# Reshaping a nanobody against a DUF4878 protein

An arginine sits on one strand of our target, a DUF4878 domain-containing protein, bringing a positive charge to a site lined with methionines and phenylalanines. The binder facing it is a 114-residue nanobody.

Target sequence: MKTLKSVALGVCLFLACTVAKANKISDDKSASPYFAINTYVDAVSRGKVADLESVIDKTAKFSMLRGKNLISFDKTEMVNFANENANTEQACTVTSSIVSTNTDVTVARVDMQYDGFVRSNYVTLTNTGSGWKITNVYSVFK

Starting nanobody: QVQLVETGGGLVQPGGSLRLSCTASGFTIKYAPMTWYRQAPGKQRELVAVILPLGSLTNYTDSVRGRFTISRDNTKNMVYLQMNSLKPEDTAVYYCNVNDRSSWGQGTQVTVSS

That arginine is the target's R66, and at the start the binder's P33, L47 and V50 lie against it. Residues are numbered sequentially along each chain, with no antibody scheme. Every structure and binding outcome here comes from computation rather than experiment. Each design makes one or two swaps in the best design so far, called the reference.

## 1. Y31G

What does Y31G do to binding strength? It is predicted to decrease. In CDR1, the binder's Y31 rests against the target's Q90, A91 and Y114 and hydrogen-bonds to the A91 backbone. Glycine only grazes this patch, and losing both ring and hydrogen bond probably explains the drop.

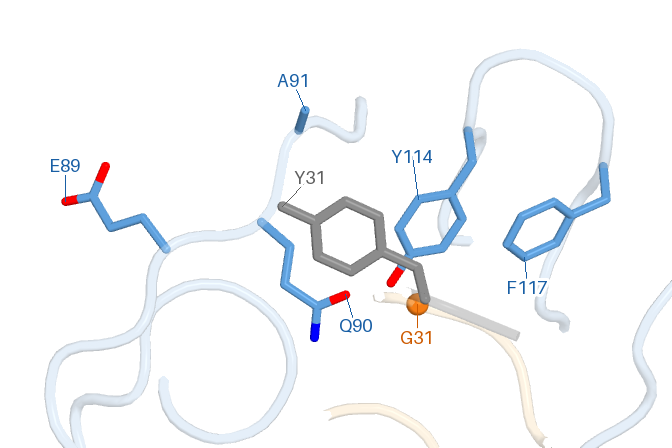
Y31G near target Q90, A91 and Y114, with the old side chain in gray, the new one in orange and target residues in blue. Each close-up shows one of several predicted models, with close polar atoms joined by dashes; the description keeps to bonds found in a majority of the models.

## 2. Y31I/S56G

Say the binder gets Y31I/S56G: gain, loss or no real change? A large predicted loss, with no reliable placement on the target. Isoleucine cannot supply tyrosine's hydrogen bond, and glycine at 56 in CDR2 removes a serine that bonds to the target's E84. This design cannot apportion the blame between them.

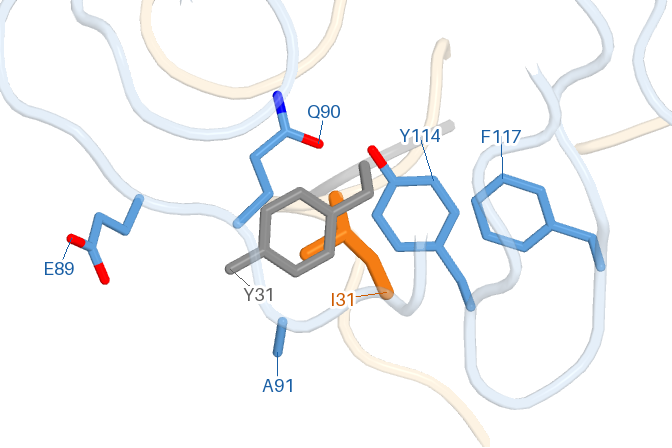
Y31I beside target Q90, A91, Y114 and F117.

## 3. A32S

Is A32S positive, negative or null for affinity? Positive, the prediction says, and this design becomes the reference. Alanine at this CDR1 position sits against the target's F117, while the more polar serine only brushes it. The contacts do not explain the gain.

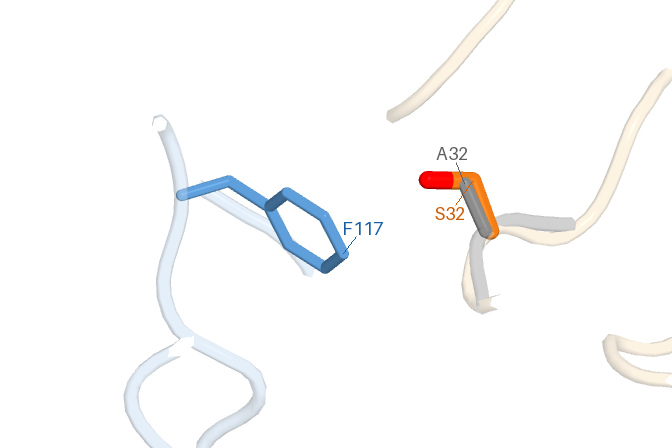
A32S next to target F117.

## 4. G55R

If the binder carried G55R, would it bind more strongly? No, binding is expected to weaken. The CDR2 glycine skims the target's F81, and arginine adds only a glancing contact with the target's N85. A long, charged side chain may cost more here than it returns.

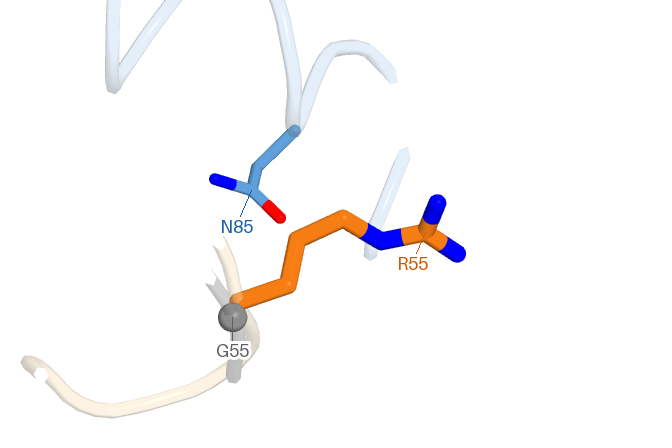
G55R with target N85.

## 5. P33D/S56G

How does P33D/S56G affect binding strength? Predicted strength increases, and both swaps join A32S in the reference. In CDR1, P33 lies against the target's M64, R66 and F141. Aspartate gives up M64 but forms salt bridges with the target's R66 and R119. Glycine at 56 loses the hydrogen bond to the target's E84, and the binder's P53 shifts from F141 to R119.

Pairing a negative charge with those arginines is a plausible source of the gain, though neither swap is tested alone.

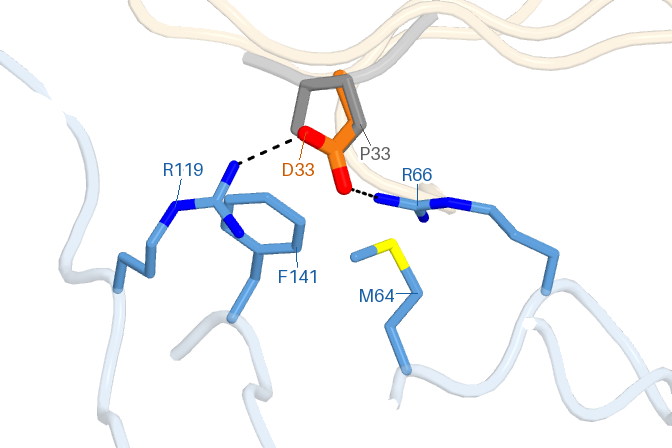
P33D among target M64, R66, R119 and F141.

## 6. N59I

Suppose N59I goes in: does binding gain, lose or hold steady? It loses heavily in the model. The binder's N59, in CDR2, touches the target's I71 and F73, whereas isoleucine keeps only I71. That target residue also trades the binder's L47 for V50. Despite the greasy neighbours, a branched hydrophobic side chain seems to fit poorly.

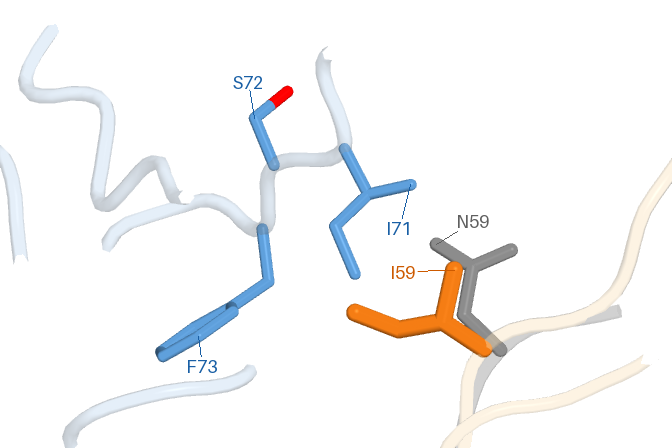
N59I alongside target I71, S72 and F73.

## 7. Y31W/D100N

How does Y31W/D100N rate for affinity? Most likely negative, going by the computation. Tryptophan extends to the target's T88 but drops the hydrogen bond to A91. In CDR3, D100 lies against the target's R66 and bonds to the G67 backbone. Asparagine keeps both contacts and adds a bond to the target's L65 backbone, but has no charge. On this evidence, either swap could be responsible.

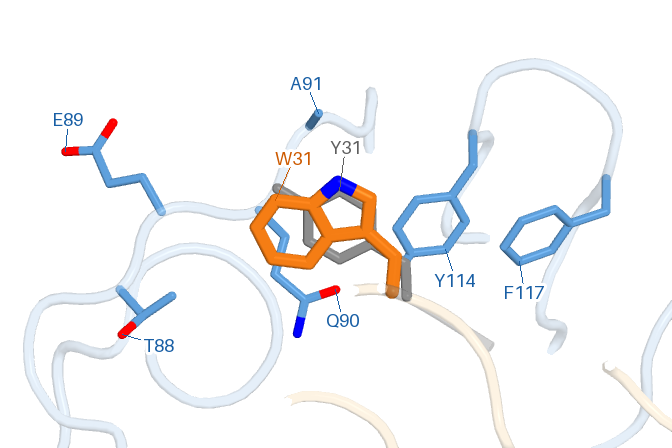
Y31W near target T88, Q90, A91 and Y114.

## 8. Y31W

Would Y31W alone strengthen binding? No, predicted binding stays about the same, and the reference keeps tyrosine. The larger ring still covers the target's Q90, A91 and Y114, and its added contact with T88 may offset the lost hydrogen bond.

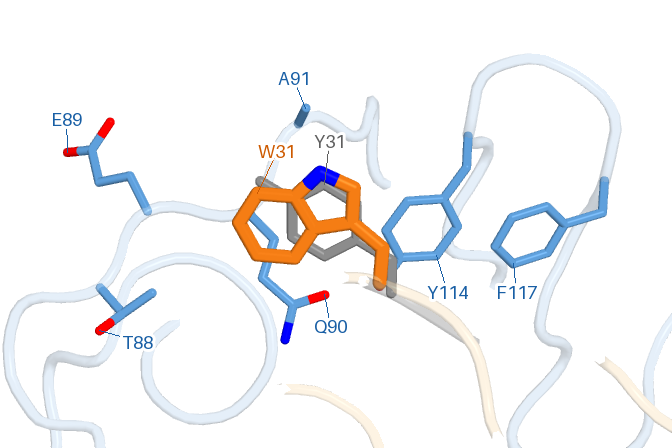
Y31W with target T88, Q90, A91, Y114 and F117.

## 9. D100N

What is the impact of D100N by itself? Computed binding strength falls sharply. Asparagine again gains the bond to the target's L65 backbone, while the binder's P53 loses touch with the target's R119. The likely lesson is that a negative charge beside R66 is worth more than an extra hydrogen bond. The contacts do not show why the loss is milder alongside Y31W.

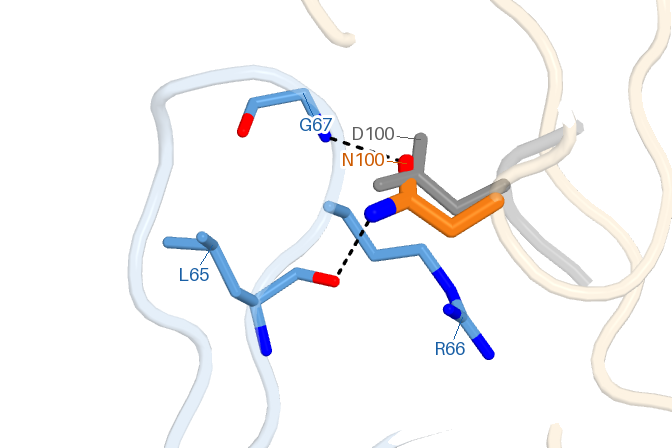
D100N beside target L65, R66 and G67.

## 10. L57F/D100E

Say the binder takes L57F/D100E: gain, loss or neither? A large predicted loss, and the model finds no dependable bound arrangement. In the reference, the CDR2 residue L57 nestles against the target's F73 and F81. Phenylalanine may crowd those rings, or the longer glutamate at 100 may misplace its charge near the target's R66. The two effects cannot be separated here.

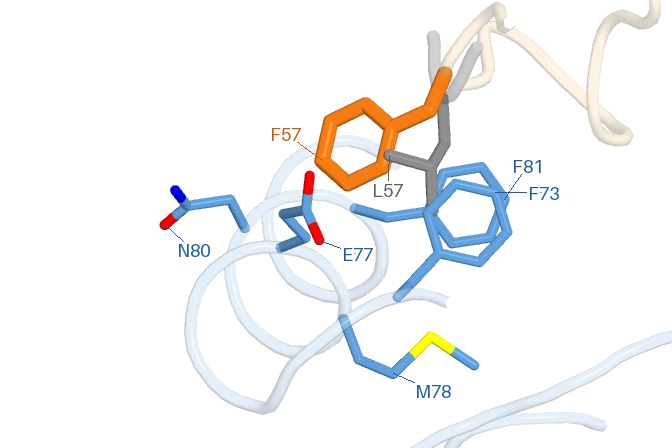
L57F near target F73, E77, M78 and F81.

## 11. D33Y

Is D33Y a plus, a minus or neutral for affinity? Strongly negative, by prediction, with the binder's position left uncertain. Tyrosine cannot replace aspartate's salt bridges to the target's R66 and R119, and its bulk may add to the problem.

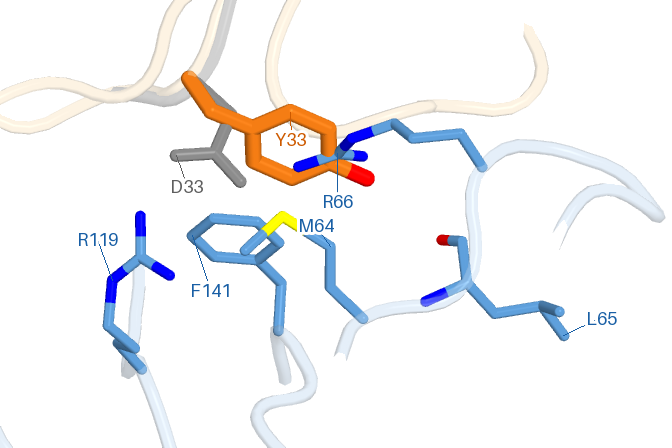
D33Y laid onto the earlier design's pose, with target M64, R66, R119 and F141.

## 12. N99M

If the binder carried N99M, would its hold tighten? No, it is predicted to loosen. In CDR3, N99 touches the target's F141, and methionine reaches F117 as well. But the binder's D33 loses its salt bridge to the target's R119 and its packing against R66 and F141. That disturbance appears to outweigh the new hydrophobic contacts.

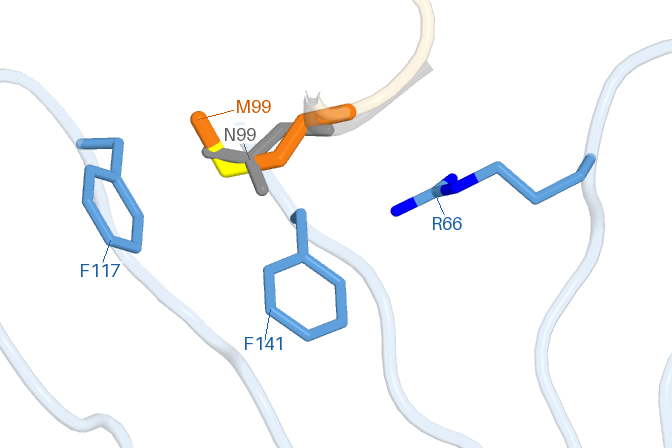
N99M among target R66, F117 and F141.

## 13. G55R

What does G55R do to binding in the current reference? Modelled strength increases, and the swap is kept. Where glycine only skims the target's F81 and N85, R55 hydrogen-bonds to N85 through its own backbone. The binder's L54 and L57 also reach the target's Q90 and E77, respectively, although P53 leaves R119.

The same swap fares worse in design 4, which lacks P33D/S56G. Perhaps the neighbouring glycine now lets CDR2 settle differently, which would fit a new bond made by the backbone.

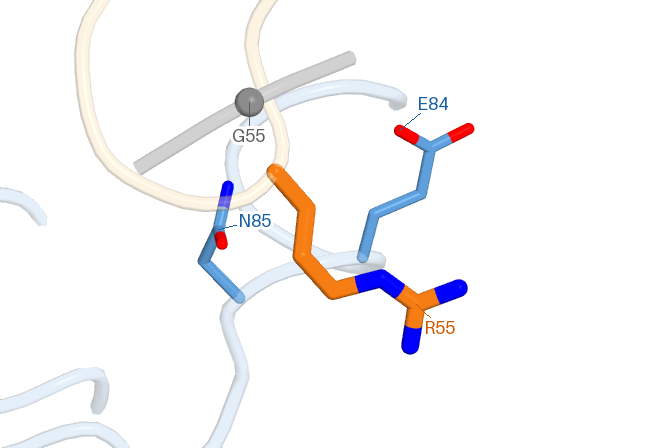
G55R beside target E84 and N85.

## 14. L52H

Suppose the swap is L52H: gain, loss or no real change? A steep computed loss, with no convincing docked structure. The binder's L52, in CDR2, sits among the target's M64, F73 and F81. Histidine's polar ring is probably a poor match for such an oily site.

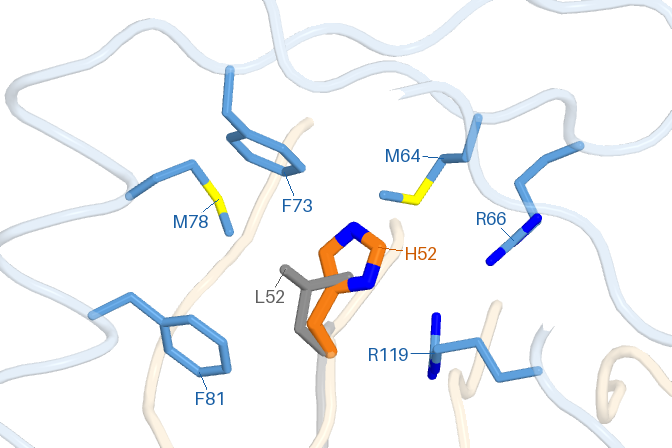
L52H laid onto the earlier design's pose, with target M64, F73, M78 and F81.

## 15. D33Y

With R55 in place, how does D33Y rate for affinity? Strongly negative again, according to the model. This time the contacts can be read: tyrosine leans on the target's M64 and F141, and the salt bridges are gone. The binder's Y37 and D100 also lose their hydrogen bonds to the target's G67 backbone, suggesting that the damage spreads beyond the swapped position.

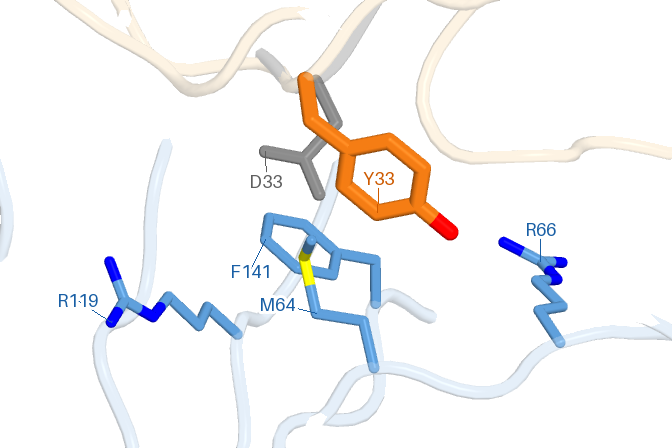
D33Y among target M64, R66, R119 and F141.

## What this target wants

The best design overall is number 13, which carries A32S/P33D/G55R/S56G. It is predicted to bind far better than the start, with a confidently modelled interface.

Final nanobody: QVQLVETGGGLVQPGGSLRLSCTASGFTIKYSDMTWYRQAPGKQRELVAVILPLRGLTNYTDSVRGRFTISRDNTKNMVYLQMNSLKPEDTAVYYCNVNDRSSWGQGTQVTVSS

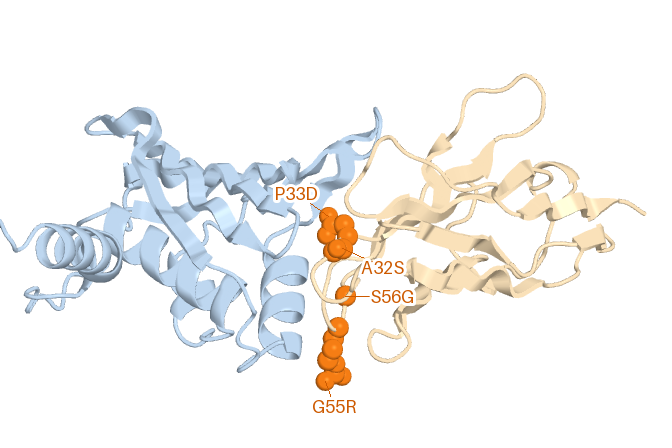
The final complex, with the target in pale blue, the binder in pale orange and side chains that differ from the start as orange spheres.

The predictions favor negative charge near the target's arginines. The binder's D33 pairs with R66 and R119, while its D100 lies against R66 and, like framework Y37, bonds to the target's G67 backbone. Tyrosine at 33 and asparagine at 100 are best avoided, as is methionine at 99, which seems to unsettle D33.

For the target's hydrophobic patch of M64, F73 and F81, the favored design keeps leucines at binder positions 52 and 57, with N59 against the target's I71 and F73. Both polarity and shape appear to matter, since histidine at 52 and isoleucine at 59 each bring a large predicted loss.

At binder position 31, the predictions favor an aromatic ring against the target's Q90, A91 and Y114: tyrosine and tryptophan do about equally well, and glycine does worse. Serine is preferred to alanine at 32, and arginine at 55 is favored only once P33D/S56G is in place.